# A nanobody against a cyclophilin TM1367-like protein

The target was the cyclophilin TM1367-like domain-containing protein from a Thermoprotei archaeon.

Target sequence: MVESFISIAFYHKDEEIARGYLRRSIAPLTITKIIDNMPIQGRIFFLGNIAYVILDKTFPPENSVRELKEGDIFYWPLGKGFGIALKTHIFRYKVNLLGKITEGLERIAQLKKGSLITIVKTERLSENS

Starting nanobody, numbered sequentially: QVQLQESGGGLVQAGGSLRLSCAASGSSIIHYDAGWYRQAPGKQRELVAAITSFGSTTYANSVKGRFTISRDNAANTVYLQMNSLKPEDTAVYYCNVQRTLRTGLTLSYWGQGTQVTVSS

The two are predicted to dock like this:
Amino acid sequence: MVESFISIAFYHKDEEIARGYLRRSIAPLTITKIIDNMPIQGRIFFLGNIAYVILDKTFPPENSVRELKEGDIFYWPLGKGFGIALKTHIFRYKVNLLGKITEGLERIAQLKKGSLITIVKTERLSENS
Amino acid sequence: QVQLQESGGGLVQAGGSLRLSCAASGSSIIHYDAGWYRQAPGKQRELVAAITSFGSTTYANSVKGRFTISRDNAANTVYLQMNSLKPEDTAVYYCNVQRTLRTGLTLSYWGQGTQVTVSS
Repeated sequence: MVESFISIAFYHKDEEIARGYLRRSIAPLTITKIIDNMPIQGRIFFLGNIAYVILDKTFPPENSVRELKEGDIFYWPLGKGFGIALKTHIFRYKVNLLGKITEGLERIAQLKKGSLITIVKTERLSENS
Repeated sequence: QVQLQESGGGLVQAGGSLRLSCAASGSSIIHYDAGWYRQAPGKQRELVAAITSFGSTTYANSVKGRFTISRDNAANTVYLQMNSLKPEDTAVYYCNVQRTLRTGLTLSYWGQGTQVTVSS
């Protein structure tokens, strides 16, 4: 079984402020639907150690966890949120783990509440064609 | 909109060093990821080294510890320092810069390449 990583980028205005990946094997239904709706645009909000954007669609629990590590990307079913753990965080309810921020977590953490961000699928430099 | 010009290639004896430069013009590459690729006769082109717009680097296993990619955003230039060169490093080296826009569109630009020949 082949692992499938999908690269994503986060934009504030026209500047790429962060990037990460989604790991399809851990939440394939959730991730497929999220990717199909990219670019995703929304305002970022903060709750404790969590940054999140509210999505139009809801997704059921899938490979759910309560503990998130710094930089984890997740979907929050009760809040309808596409979220990022800025630090280790334990939810009262389970969330769908999706992937990881690889660059720019601090830039996300420094965003002003309500800042408009855009999340897109990207291609990264990779081994040869 | 971005033009890339590689320089610094040439003939060098095994164990020697070369420094490749990739000068960009037309637009700033500060927001681009940059990479060096190489292609030897009869082989597929391969990524040698990459540096993101955030400064993170990646290397092919065959060059780790010998090659160093760097960038100077003020000079709009990307570098590849190649040390401890081996005959198997012989190839045409290409510079690439790549950026994904907020729309999801990917922009990618290539140089024309510079020959590196390592003699035994």

The structures and binding changes described here came from computational prediction, and none was measured.

## The loops facing target Tyr11, Arg19 and Glu103

With the first edit, p.Thr100Pro in CDR3, computed binding went down. The threonine had rested against target Thr122 and hydrogen-bonded through its backbone to target Tyr11. The mutant could not be placed reliably, leaving the cause unclear, and the starting design remained the incumbent, the best so far.

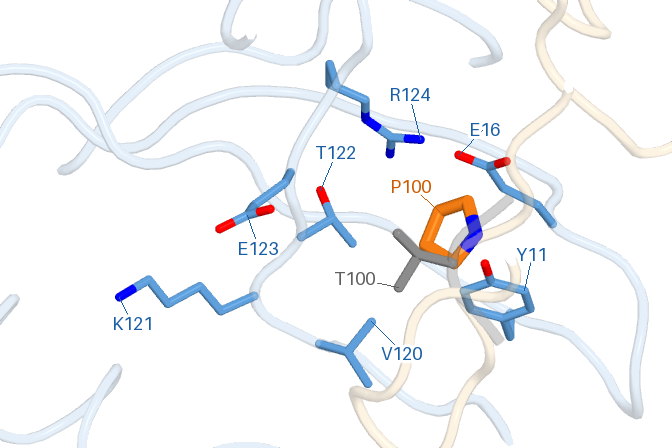
The edit p.Thr100Pro near target Tyr11 and Thr122, with the old side chain gray, the new one orange and target residues blue. Throughout, dashed lines are the polar contacts of just the one model drawn; some don't hold up in repeat predictions, and the text doesn't count them.

The pair p.Ala34Ser + p.Thr52Pro came out far behind in the prediction. In CDR1, Ala34 had only grazed target Leu125, while Thr52 in CDR2 had hydrogen-bonded to target Glu103. Proline lacks a hydroxyl to offer that acid, but with no trustworthy structure, neither edit could be singled out.

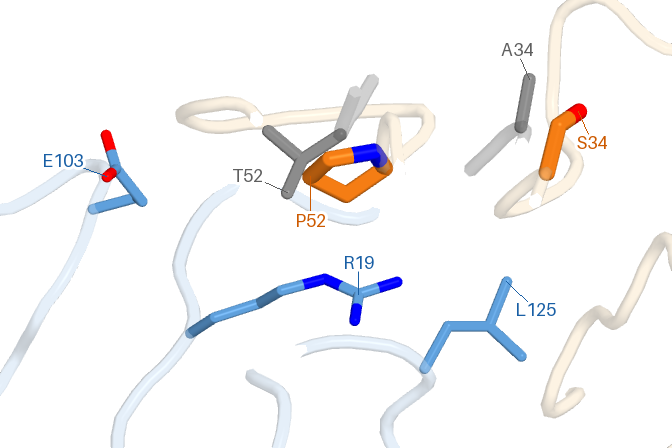
The edits p.Ala34Ser + p.Thr52Pro near target Arg19, Glu103 and Leu125.

Next, p.Ser56Gln + p.Thr100Ser was predicted to weaken binding greatly. Ser56 had supplied another CDR2 hydrogen bond to target Glu103. Glutamine may have been too long there, or binder position 100 may have missed its methyl group; the modelled complex was too uncertain to tell.

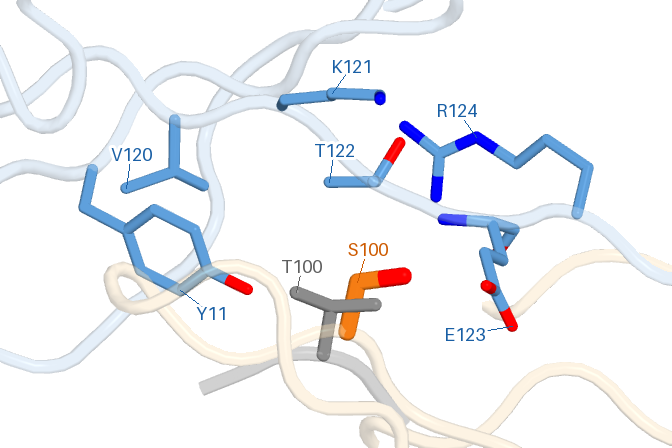
The edit p.Thr100Ser, overlaid on the incumbent's pose, near target Tyr11 and Thr122.

The CDR3 edit p.Arg102Pro left computed binding about level. Arginine had touched target Tyr11 and Thr118, bonded to the Lys13 backbone and formed a salt bridge with Asp14. Proline simply lay against target Tyr11 and Asp14, and binder Thr52 lost its bond to target Glu103. The positive charge seemed dispensable, but the incumbent stayed.

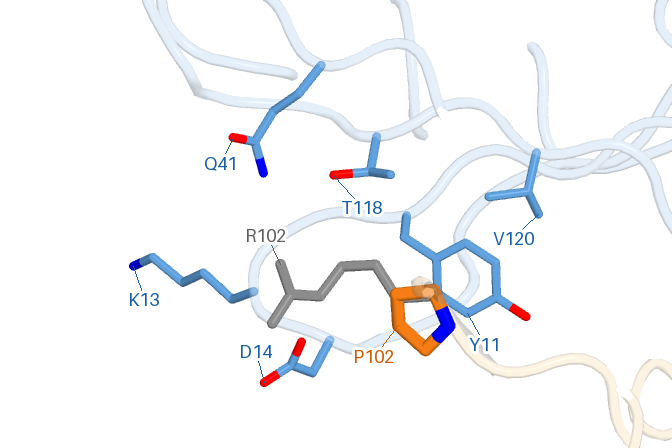
The edit p.Arg102Pro near target Tyr11, Lys13, Asp14 and Thr118.

Computed binding went down sharply with p.Phe54His + p.Thr100Glu, and no dependable pose emerged. Phe54 in CDR2 had covered target Glu103 and the strand from Glu16 to Arg19. The smaller, more polar histidine may have covered them poorly, though the new CDR3 charge could also have mattered.

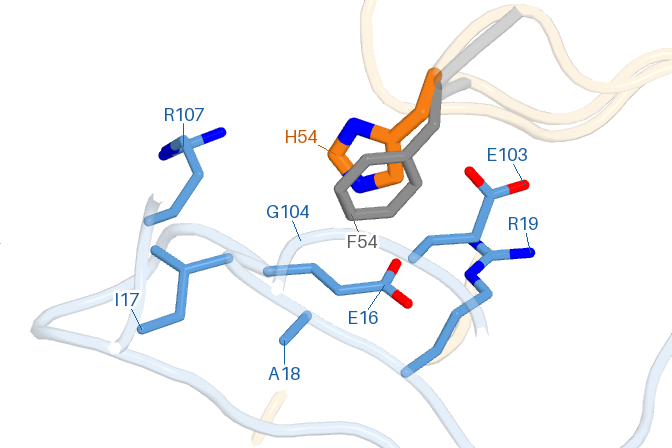
The edit p.Phe54His, overlaid on the incumbent's pose, near target Glu16 through Arg19 and Glu103.

The mutant p.Asp33Asn + p.Ser53Thr + p.Arg102Tyr came out far behind in the prediction, without a reliable structure. Binder Ser53 had made little contact, but Asp33 in CDR1 and Arg102 in CDR3 had formed salt bridges with target Arg19 and Asp14, respectively. Since Arg102 had already proved replaceable, neutralizing Asp33 was a plausible but unisolated cause.

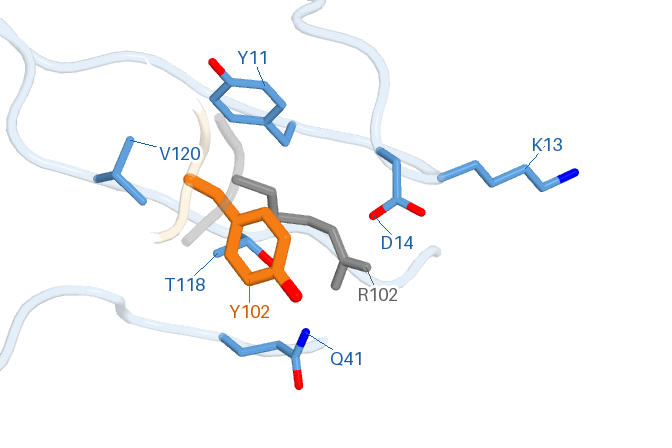
The edit p.Arg102Tyr near target Tyr11, Asp14 and Thr118.

## Target Glu15, Glu16 and Arg124

With p.His31Lys + p.Ser53Leu, computed binding went up, and this mutant became the incumbent. In CDR1, His31 had lacked a steady partner, whereas lysine formed a salt bridge with target Glu15. In CDR2, leucine lay against target Glu16, which serine had only brushed. Binder Phe54 also reached target Arg107, while binder Gln98 lost its bond to the target Glu123 backbone. Charge pairing and added packing may both have helped.

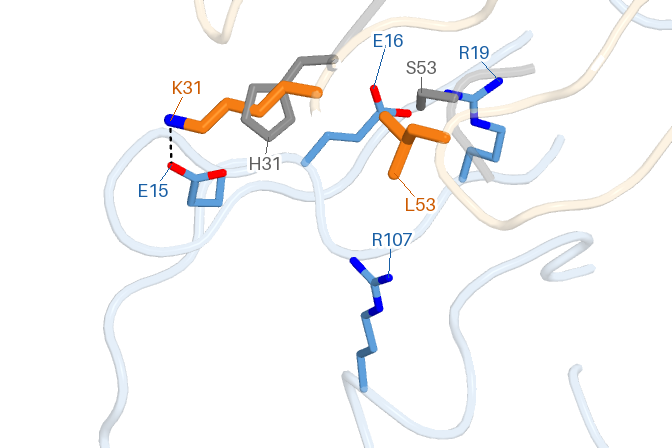
The edits p.His31Lys + p.Ser53Leu near target Glu15 and Glu16.

On that background, p.Arg102Pro + p.Leu105Gly + p.Ser108Asn came out ahead in the prediction, and all three CDR3 edits were carried forward. Proline kept contact with target Tyr11 without the salt bridge to Asp14, glycine had no steady partner, like the leucine before it, and asparagine newly skimmed target Leu125. Elsewhere, binder Gln98 gained contact with target Arg124 and a bond to the Leu125 backbone, and binder Thr100 added a bond to target Tyr11. The loop may have settled better as a whole.

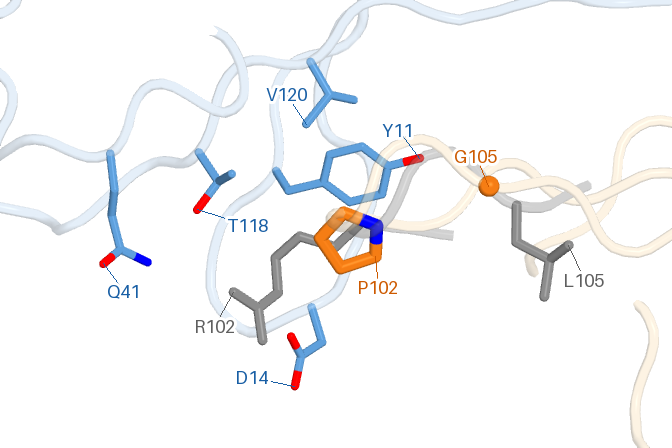
The edits p.Arg102Pro + p.Leu105Gly, shown with target Tyr11, Asp14 and Val120.

The combination p.Leu53Ser + p.Gln98Arg was predicted to weaken binding. The CDR3 arginine still engaged target Arg124 and Leu125, but serine gave up the packing against target Glu16. Binder Lys31, Thr52 and Phe54 each lost some packing too, suggesting that leucine had supported its neighbours.

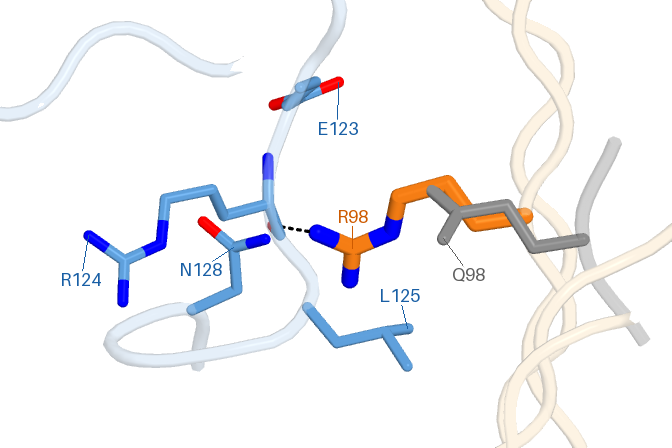
The edit p.Gln98Arg near target Arg124 and Leu125.

## Around target Arg19

For p.Phe54Pro + p.Leu101Ala + p.Thr103Lys, computed binding went down steeply, and the binder's placement was uncertain. In CDR3, Leu101 had bonded through its backbone to target Tyr11, and Thr103 had scarcely met the target. Losing the broad ring of binder Phe54 over the target's Arg19 strand seemed the likeliest cause, although three residues changed together.

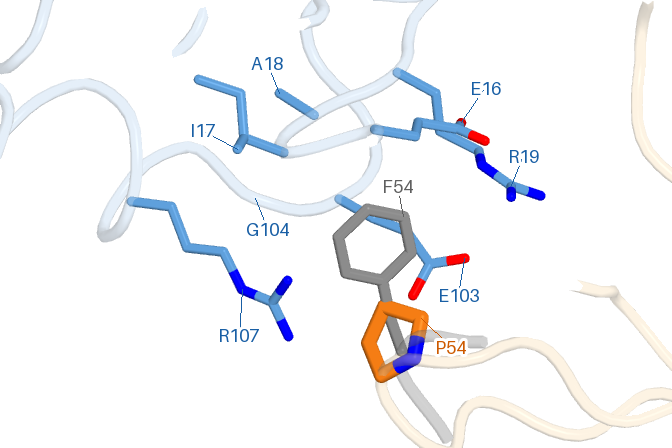
The edit p.Phe54Pro, overlaid on the incumbent's pose, near target Glu16 through Arg19 and Arg107.

The pair p.Asp33Asn + p.Asn108Asp finished far behind in the prediction, with no credible pose. Binder Asp33 had by then bridged both target Arg19 and Arg124, while binder Asn108 only brushed target Leu125. Asparagine preserves aspartate's size but not its charge, so this again suggested a need for the acid, without isolating it.

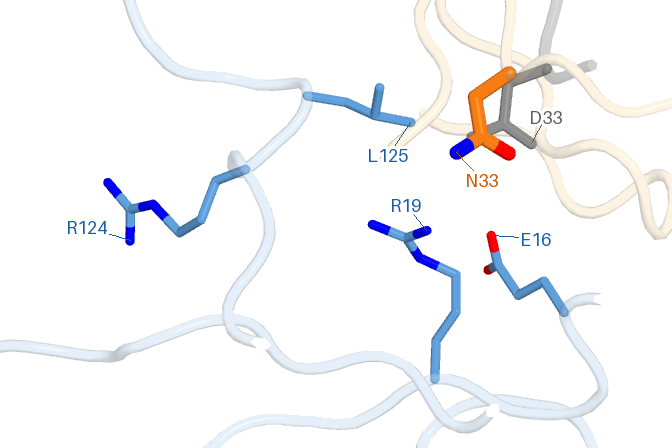
The edit p.Asp33Asn near target Arg19 and Arg124.

## CDR3 beside target Tyr11

The edit p.Pro102Glu made essentially no difference to computed binding and was not kept. Glutamate retained contact with target Tyr11 and added hydrogen bonds to target Thr118 and the Asp14 backbone. Repulsion from that aspartate, and the loss of bonds from binder Thr100 and Leu101 to target Tyr11, may have cancelled the gains.

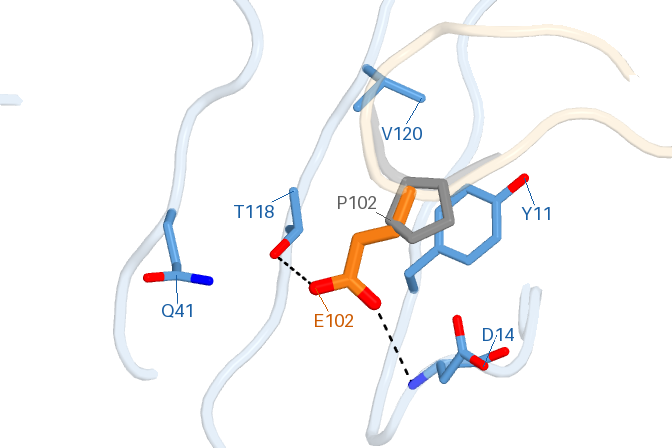
The edit p.Pro102Glu near target Tyr11, Asp14 and Thr118.

Then p.Leu101Phe + p.Gly104Ala was predicted to weaken binding severely. Binder position 101 lost its backbone bond to target Tyr11, and position 104 its faint contact with target Val120 and Lys121. Binder Thr100 also stopped packing against target Thr122 and Arg124, as though the added bulk had shifted the loop.

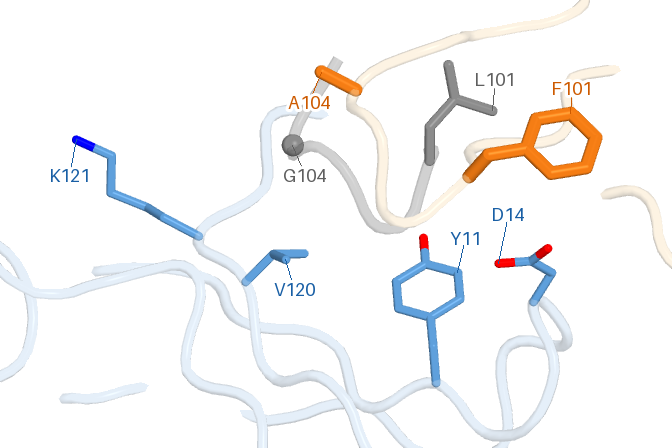
The edits p.Leu101Phe + p.Gly104Ala near target Tyr11, Asp14, Val120 and Lys121.

Computed binding went down with p.Thr100Ser + p.Leu101Tyr. Serine kept the backbone bond to target Tyr11 but lost threonine's other hydrogen bonds and its packing against target Thr122 and Arg124. Tyrosine, like phenylalanine, made only glancing contact and lost leucine's backbone bond. Either change could have been responsible.

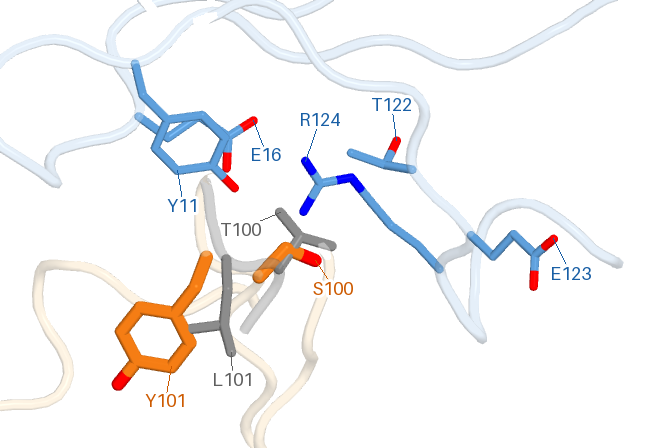
The edits p.Thr100Ser + p.Leu101Tyr near target Tyr11, Thr122 and Arg124.

Made on the current incumbent, p.Thr100Pro was predicted to strengthen binding and was carried forward. Proline retained the backbone bond to target Tyr11 and the packing against target Thr122 and Arg124, although threonine's other hydrogen bonds and that of binder Leu101 disappeared. The contacts alone did not explain the gain. The same edit had set the starting design back, so perhaps proline's rigid ring suited the loop only after the intervening edits.

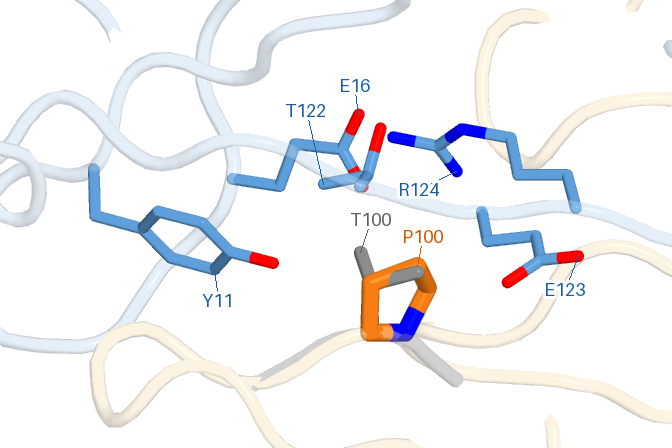
The edit p.Thr100Pro near target Tyr11, Thr122 and Arg124.

## The target strand from Glu15 to Arg19

The mutant p.Leu53Met + p.Phe54Tyr + p.Asn96Leu came out far behind in the prediction. Methionine still touched target Glu16, and the CDR3 leucine made fuller contact with target Leu125. Tyrosine hydrogen-bonded to target Glu16 and the Ala18 backbone but lost contact with Ile17, Gly104 and Arg107, while binder Thr52 let go of target Arg19 and Glu103. Accommodating the hydroxyl may have displaced CDR2.

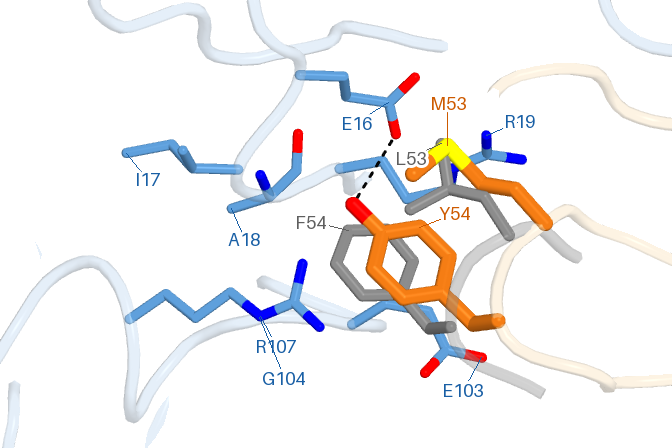
The edits p.Leu53Met + p.Phe54Tyr near target Glu16, Ala18, Arg19 and Glu103.

With p.Lys31Arg + p.Leu53Gln + p.Pro102Ala, computed binding went far down. The lysine had paired with target Glu15, the leucine had met target Glu16, and the proline had lain against target Tyr11, Asp14 and Thr118. Charge was conserved, so altered shape or flexibility may have mattered, but there was no reliable structure to check.

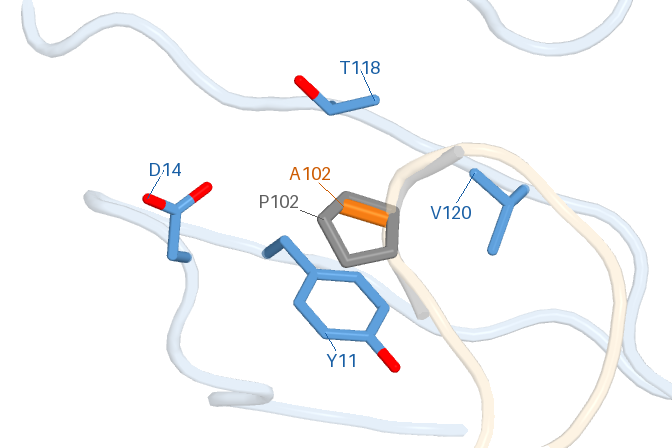
The edit p.Pro102Ala near target Tyr11, Asp14 and Thr118.

## The whole interface

The best design carried p.His31Lys + p.Ser53Leu + p.Thr100Pro + p.Arg102Pro + p.Leu105Gly + p.Ser108Asn. It came out far ahead of the start in the prediction, with a confidently modelled interface.

Final sequence: QVQLQESGGGLVQAGGSLRLSCAASGSSIIKYDAGWYRQAPGKQRELVAAITLFGSTTYANSVKGRFTISRDNAANTVYLQMNSLKPEDTAVYYCNVQRPLPTGGTLNYWGQGTQVTVSS

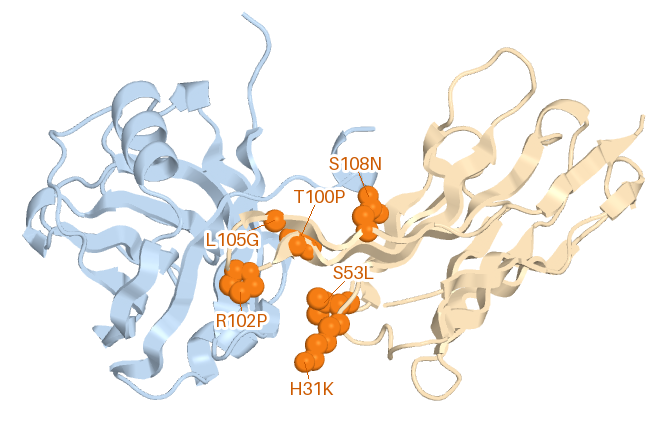
The final complex, with the target pale blue, the binder pale orange and side chains that differ from the start as orange spheres.

In CDR1, the predictions favored complementary charges: Lys31 for target Glu15, and Asp33 for target Arg19 and Arg124. In CDR2, they favored nonpolar Leu53 and Phe54 against the target strand, with the small hydroxyl-bearing Thr52 and Ser56 bonding to target Glu103. In CDR3, they favored Gln98 at target Arg124 and Leu125 and, in the edited background, compact prolines at 100 and 102 beside target Tyr11. Framework Tyr37, Leu47 and Trp110 met the target's C-terminal end but were never varied.

Mutants that neutralized binder Asp33, replaced Phe54 or Leu53, removed the hydroxyl at 52 or 56, or put serine at 100 or an aromatic ring at 101 all fell behind, though always alongside other edits. Overall, the predictions favored preserving close packing over trading it for extra hydrogen bonds.